The target is the Ig-like domain of a cytochrome c-type biogenesis protein H from Nitrosomonadaceae. Its binding site is a largely nonpolar stretch of β-strands, bordered by loops that carry prolines, methionines and basic residues. All structures and binding outcomes described here came from computation, and none was measured.

Target sequence: MNPFTAAANPTSGTLSGTVTLSASIAGKASPEDTLFIFARSTEGPPMPRAITVKKVKDLPVSFLLTDGMGARPDLKISNVPQLIITARISKSGKAMPESGDLQGLSQKVKPGDKDISIVIDQQIP

The starting design was a helical minibinder of 94 residues: DELAEELSDIAMFEFYIDYFIKKVRKRGDVSSEEARKLLESWEEHFSKNKIFLRVFDRVQKLFEEADGEGLVEALLEFINALDEALERLRRRLR

This is the structural model for those sequences.
Amino acid sequence: MNPFTAAANPTSGTLSGTVTLSASIAGKASPEDTLFIFARSTEGPPMPRAITVKKVKDLPVSFLLTDGMGARPDLKISNVPQLIITARISKSGKAMPESGDLQGLSQKVKPGDKDISIVIDQQIP
Amino acid sequence: DELAEELSDIAMFEFYIDYFIKKVRKRGDVSSEEARKLLESWEEHFSKNKIFLRVFDRVQKLFEEADGEGLVEALLEFINALDEALERLRRRLR
Repeated sequence: MNPFTAAANPTSGTLSGTVTLSASIAGKASPEDTLFIFARSTEGPPMPRAITVKKVKDLPVSFLLTDGMGARPDLKISNVPQLIITARISKSGKAMPESGDLQGLSQKVKPGDKDISIVIDQQIP
Repeated sequence: DELAEELSDIAMFEFYIDYFIKKVRKRGDVSSEEARKLLESWEEHFSKNKIFLRVFDRVQKLFEEADGEGLVEALLEFINALDEALERLRRRLR
């Protein structure tokens, strides 16, 4: 039993896992299409706290998102209790979603979570 | 790898700008002072990104002269300029 005065370990500022592409929609993606993988808090400002870029031809791909990938020191992975990770294949290469893009979302995750599995299985109407 | 980081930076800029455009359109009341503070915040946070700086130089006068209605147009021009820069960068990858 830990004493009442024991300090809690700091939450890790990372999220890691794997993205796969569902066979049912794989034909809608081209190998050179851009794949954005990014984490947003479930509450508060919706800007990504980390984003990384791959290509469809890299799938299935491992990802690592870190606190250092954010644009602002007050919007980090480690600053919030829950996040959702989006993996989106963009036909135009733009970060903002467009009709016809493909995506998948993680379940709710916490800073430091590993082995997060994301399946790209939706097409944005 | 260095190119992937630039693409990530541009993607991040686009999320921030899109969010702010939505705020301006929804509220309809962003002041010239708020616009100036936003501009200063972006310069401070993104000042080492060469694509941001090049695009910013193109549209900076629009931000300085914008009133409430003109601010949305300046932000849209910024997004368009970032999209152009991103497309050129992607073509160099191929």

The binder's first helix lay across the site, with A11 on target F36, M12 and F15 against target P48 and I51, and Y16 and Y19 beside target M47. Its second helix reached target A71 and R72, and its fourth met target G93 and K94. Each trial altered the template, meaning the best design so far, and was compared with it.

In the first trial, A11G, F46M and R94M were introduced together, and predicted binding was weakened. The binder's A11 had rested its methyl group on target F36, which glycine only grazed. M46 kept the contact with target A71, and M94 held no stable contact. Losing the methyl group, while making the helix more flexible, was a plausible cost.

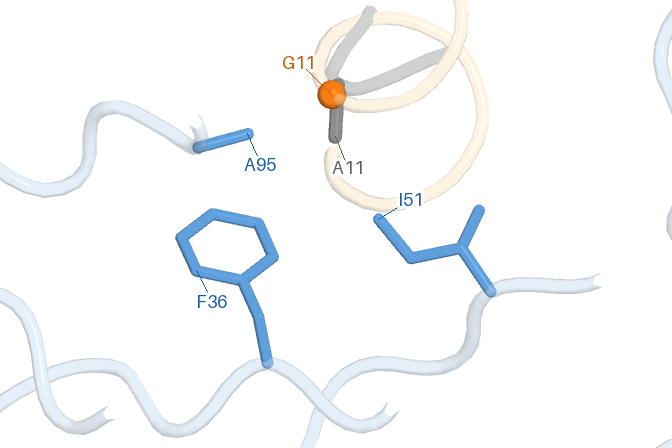
A11G near target F36, I51 and A95, with the old side chain in gray, the new in orange and target residues in blue. These views use one predicted model apiece and draw its polar contacts as dashes; the text counts only contacts that most of the models share.

The variant carrying M12N, F15L and Y16F was predicted to bind far less tightly than the template. No reliable complex could be modelled. The original residues had covered the middle of the site, including target M47, P48, I51, A71 and M96. A polar amide, a smaller side chain and a lost hydroxyl arrived together, so their effects could not be separated.

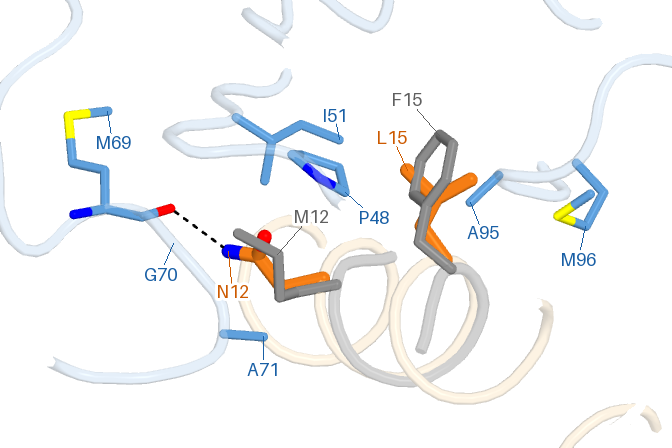
M12N and F15L with target P48, I51, A71 and M96.

Upon Y16L, L86W and R90Q, the modelled complex formed far less readily, and its geometry was uncertain. The binder's Y16 had lain against target M47, A71 and R72, while R90 had hydrogen-bonded to the backbone of target G93. Shorter replacements may have fallen short of these partners, or tryptophan may have crowded a position that had only brushed G93.

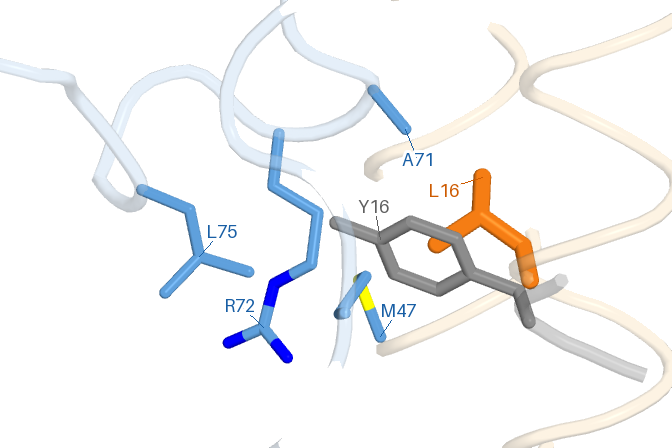
Y16L with target M47, A71, R72 and L75.

Applied to the template, E14P, H45F and R94E strongly favored predicted binding, and all were carried forward. P14 exchanged a hydrogen bond to the backbone of target A95 for nonpolar contact with A95 and M96. F45 did not keep the histidine's contact with target R72. E94 placed a negative charge loosely near target K57 and D58. Elsewhere, the binder's S8 and D83 gained hydrogen bonds to the backbone of target I51 and A95 respectively, although D83 lost its salt bridge to target K94. The helices seemed to have settled differently, and no single change could be credited.

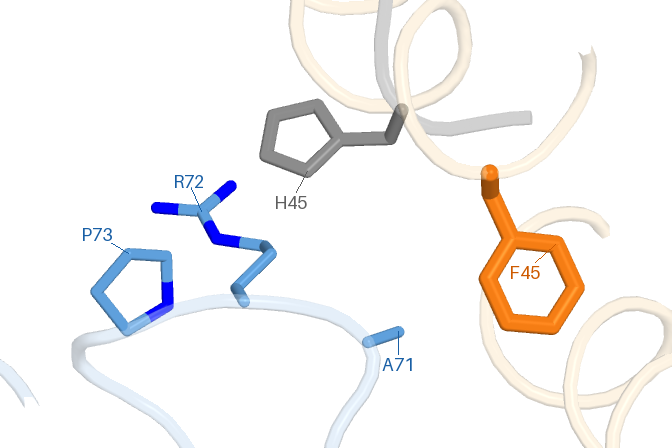
H45F with target A71, R72 and P73.

By the model's reckoning, the variant with D83Q and L93V was a weaker binder than the new template. Q83 added a hydrogen bond to the backbone of target M96. V93 kept its backbone bond to target K55 but lost leucine's packing against K54 and K55, and the binder's P14 left target A95. The extra polar contact apparently did not repay the lost packing.

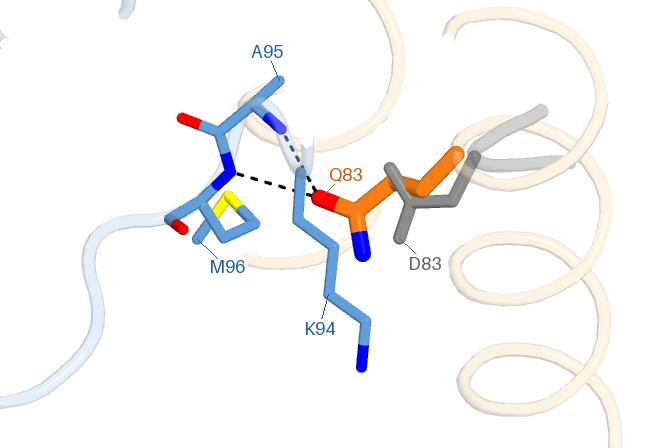
D83Q with target K94, A95 and M96.

When F15M and E94R were introduced, predicted binding was greatly weakened. M15 still met target P48 and M96, and exchanged A95 for F38, but a flexible chain had replaced a broad ring. R94 brought a positive charge close to target K57. Poorer fit and electrostatic repulsion were both reasonable explanations.

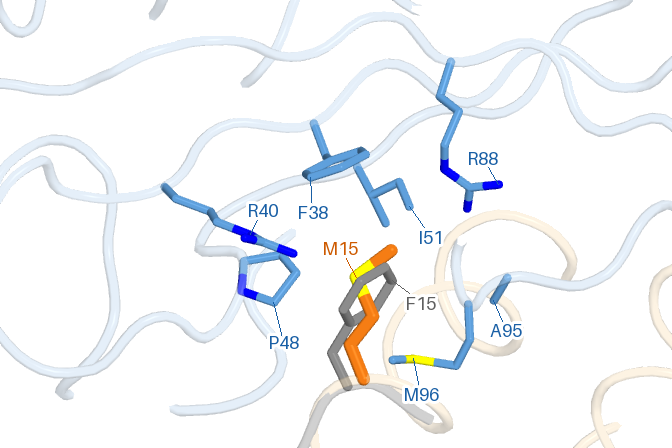
F15M with target F38, P48, A95 and M96.

The combination of S8G and E44Y was predicted to bind about as tightly as the template, which was retained. Glycine gave up the serine's hydrogen bond to the backbone of target I51. Y44, at a previously unengaged position, bonded to the backbone of target G68 and touched A71. Gain and loss may have cancelled.

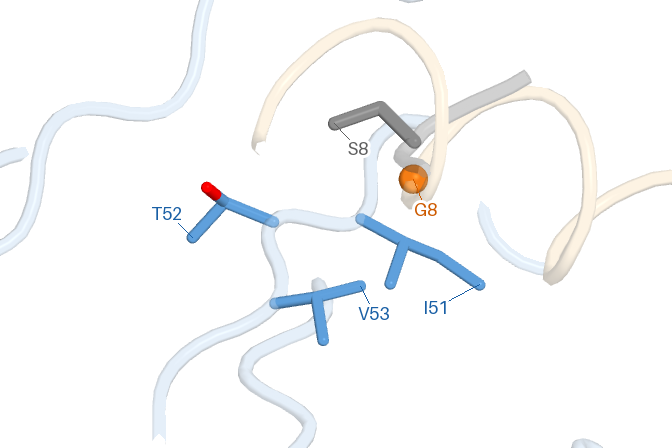
S8G with target I51, T52 and V53.

Upon L7W and E44M, the complex was predicted to form less readily. W7 met only target V53, as leucine had, and M44 reached target P73. At the far end of the binder, R90 lost the hydrogen bond and packing that it made with target T34 in this template. The added bulk may have shifted the binder slightly.

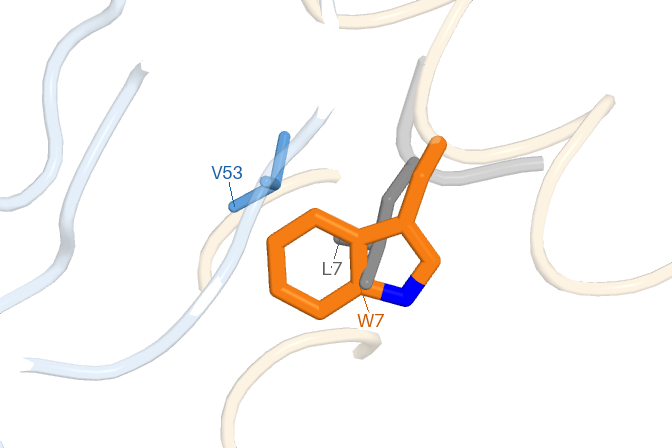
L7W with target V53.

Together, F15Y and Y19S strongly disfavored binding in the model, which found no dependable placement for the binder. Tyrosine added a hydroxyl to a ring that had sat among target P48, A95 and M96, while serine removed the ring covering target P46 and M47. Either could have been costly on so nonpolar a surface.

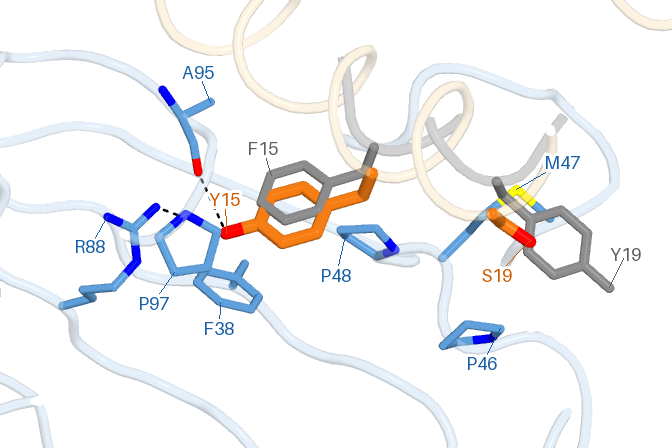
F15Y and Y19S with target P46, M47, P48 and A95.

The variant with M12R and L86W was computed to be a far weaker binder, with no well-defined complex. In the template, M12 lay against target P48, A50 and I51, and L86 against target F36 and A95. Arginine brought charge to the first patch and tryptophan bulk to the second. L86W had now appeared twice with this outcome, though never alone.

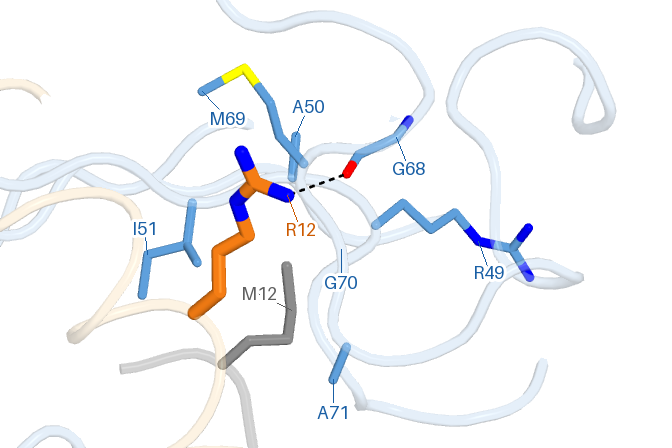
M12R with target A50, I51, G70 and A71.

With E44Q, D83N and L86I introduced, predicted binding was weakened. Q44 remained unengaged, and N83 preserved the aspartate's contacts with target K94 and A95. I86 still touched target F36 but no longer A95, suggesting that leucine's shape spanned the two better. The removal of negative charges near a basic surface may also have mattered.

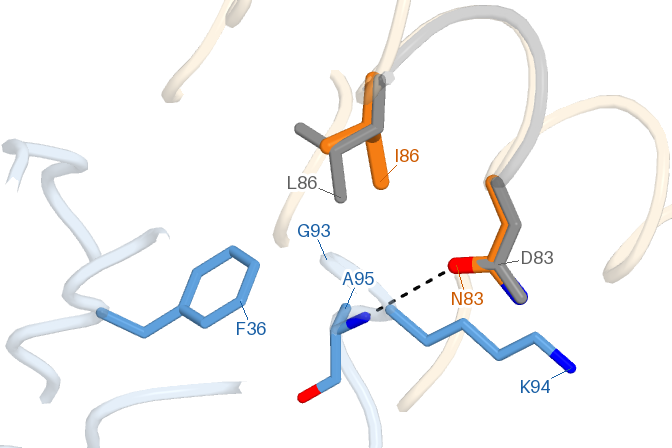
L86I and D83N with target F36, K94 and A95.

The variant carrying L7D and M12S was expected to bind about as tightly as the template, and was not adopted. D7 abandoned target V53, and S12 only skimmed target P48 and I51. New contacts from the binder's S8 to target M69 and E44 to target P73 may have compensated. Large nonpolar residues were evidently not indispensable at either position.

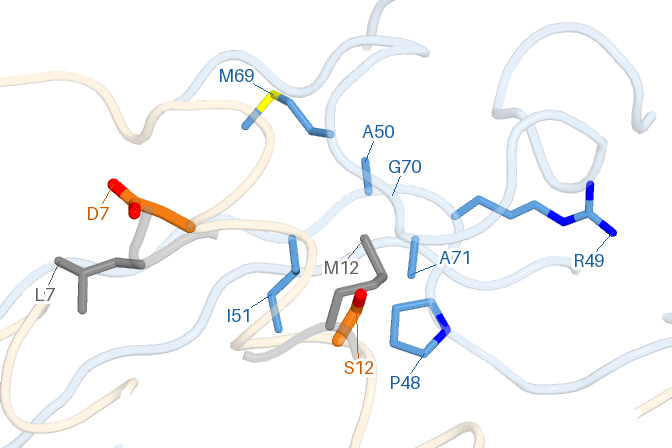
M12S and L7D with target P48, I51, M69 and A71.

Upon A11R and P14Q, the modelled complex formed far less readily and had no trustworthy arrangement. The binder's A11 had fitted against target F36 and I51, where a long, charged side chain probably had little room. Glutamine also removed the proline ring from target A95 and M96.

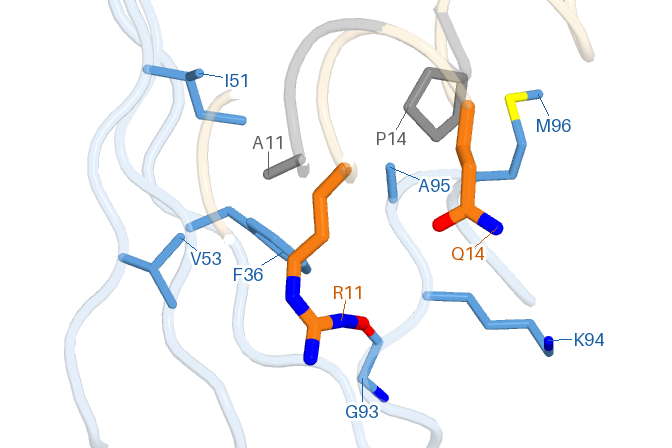
A11R and P14Q with target F36, I51, A95 and M96.

Applied to the template, M12L and L38E favored predicted binding, and both were carried forward. L12 kept the contacts with target P48 and I51, released A50, and gained G70 and A71. Its branched end appeared to bridge the strand and the adjacent loop. Binder position 38 made no lasting contact before or after, but an indirect effect of its new charge could not be excluded.

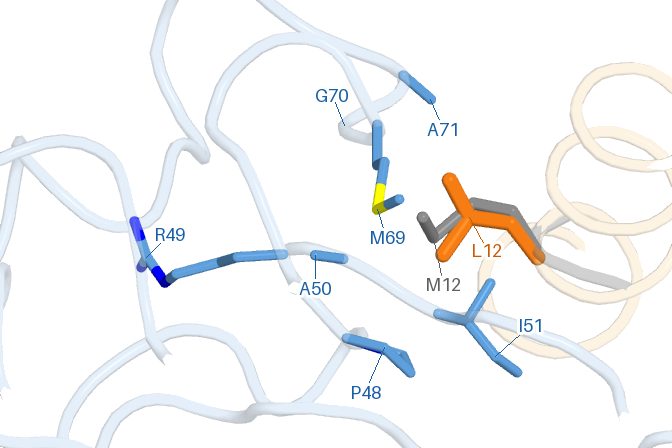
M12L with target P48, I51, G70 and A71.

The model judged the variant with S8Y and F15V a far weaker binder than this template and could not place it with confidence. Tyrosine put a large ring where the binder's serine had bonded to the backbone of target I51. Valine was probably too short to cover target P48, A95 and M96 as phenylalanine had.

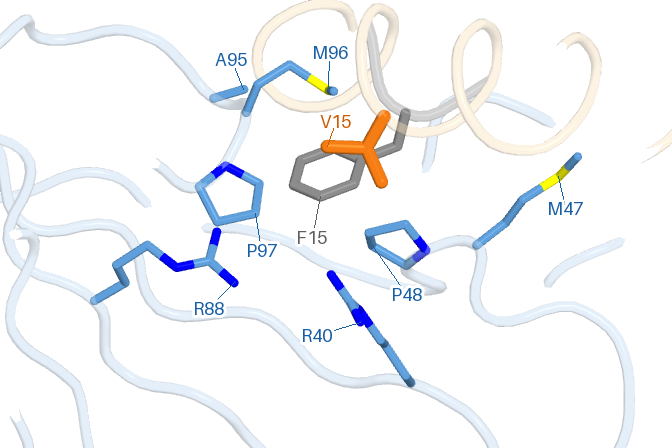
F15V with target P48, A95 and M96.

When L86A and R90L were introduced, predicted binding was weakened. A86 lost hold of target F36 and A95. L90 lay against target T34, V53 and K55 but could not make the arginine's hydrogen bonds to T34 and the backbone of E32, and the binder's L93 lost its backbone bond to K55. Relieving the repulsion from K55 and gaining a salt bridge to it from the binder's E94 apparently did not suffice.

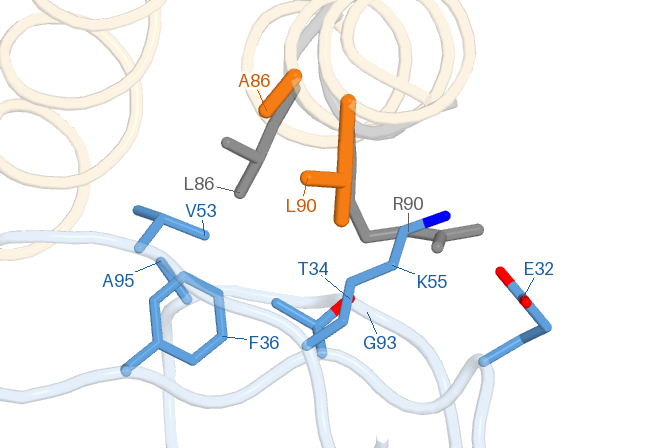
R90L and L86A with target E32, T34, F36, K55 and A95.

The variant carrying Y16I and R90Y was predicted to bind far less tightly, and its position on the target was unresolved. The binder's Y16 had spread over target M47, A71, R72 and L75, a span that isoleucine was unlikely to match. Tyrosine at 90 probably could not reproduce the arginine's bonds to target E32 and T34.

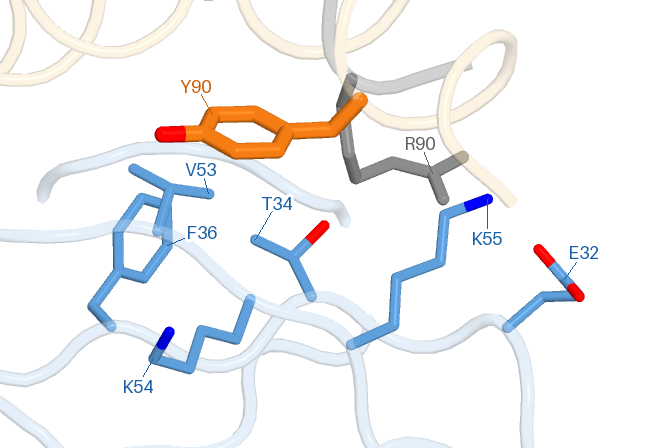
R90Y, laid onto the earlier design's pose, with target E32, T34 and K55.

Upon A4E, Y16A and R27P, the complex was predicted to form far less readily. E4 gained a salt bridge to target K54, but A16 retained only faint contact with target M47 and A71. The binder's F45, which touched target A71 in this template, lost that contact, and L86 left target F36. Removal of the tyrosine ring was a likely cause, although P27, away from the interface, could have disturbed its helix.

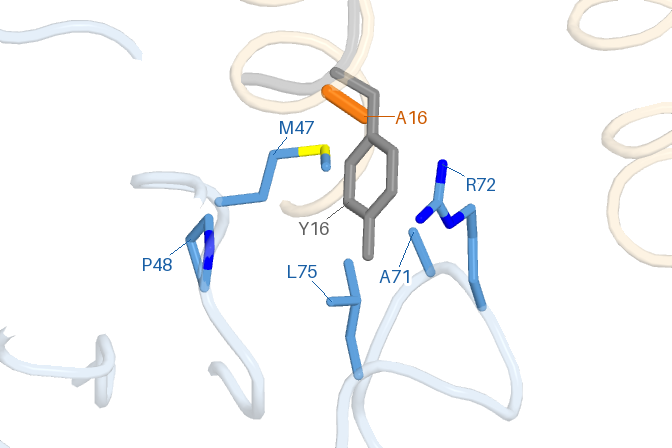
Y16A with target M47, A71, R72 and L75.

Made together in the binder, S8A, P14Q and L75A disfavored predicted binding. A8 touched target I51 without the serine's hydrogen bond. Q14 bonded to the backbone of target A95 but lost M96, and the binder's D83 traded its bond to A95 for a salt bridge with target K94. These features resembled the starting interface. A75 lay away from the target, where it may have loosened the binder's own packing.

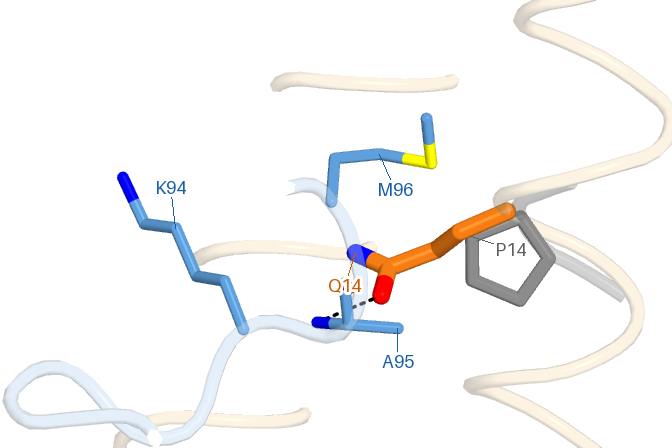
P14Q with target K94, A95 and M96.

The best design overall came from the fourteenth trial. It carried M12L, E14P, L38E, H45F and R94E, had a confidently modelled interface, and was predicted to bind far better than the starting design.

Its sequence was: DELAEELSDIALFPFYIDYFIKKVRKRGDVSSEEARKELESWEEFFSKNKIFLRVFDRVQKLFEEADGEGLVEALLEFINALDEALERLRRRLE

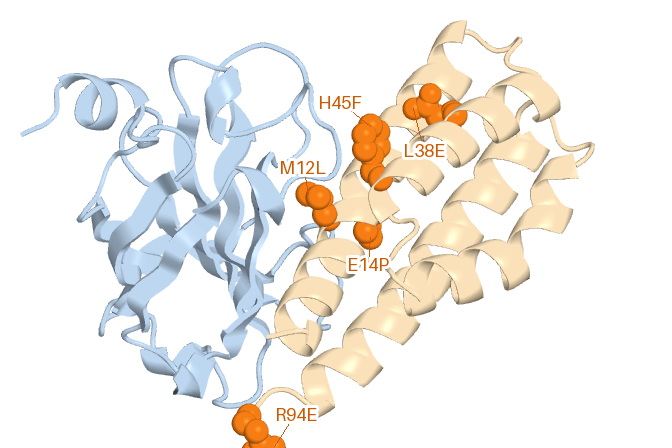
The whole final complex, with the target in pale blue, the binder in pale orange and side chains that differ from the start as orange spheres.

Because changes were always made in groups, the preferences of single positions remained inferences. The predictions favored a nonpolar face on the binder's first helix: a small A11 against target F36 and I51, L12 between I51 and A71, P14 and F15 at A95 and M96, and Y16 and Y19 around M47. Every variant that replaced F15 or Y16 fared far worse, whereas positions 7 and 12 together tolerated smaller polar residues. The binder's F45 and F46 added aromatic cover at target A71, and L86 spanned target F36 and A95.

Around this center, the predictions favored hydrogen bonds from the binder's S8 to the backbone of target I51, D83 to the backbone of A95, and R90 to E32 and T34, with L93 lying along target K54 and K55. They argued against arginine at binder positions 11 and 12, large rings at 8 and 86, and positive charge near target K57. An added hydrogen bond or salt bridge at the rim was not enough in variants that also gave up nonpolar packing.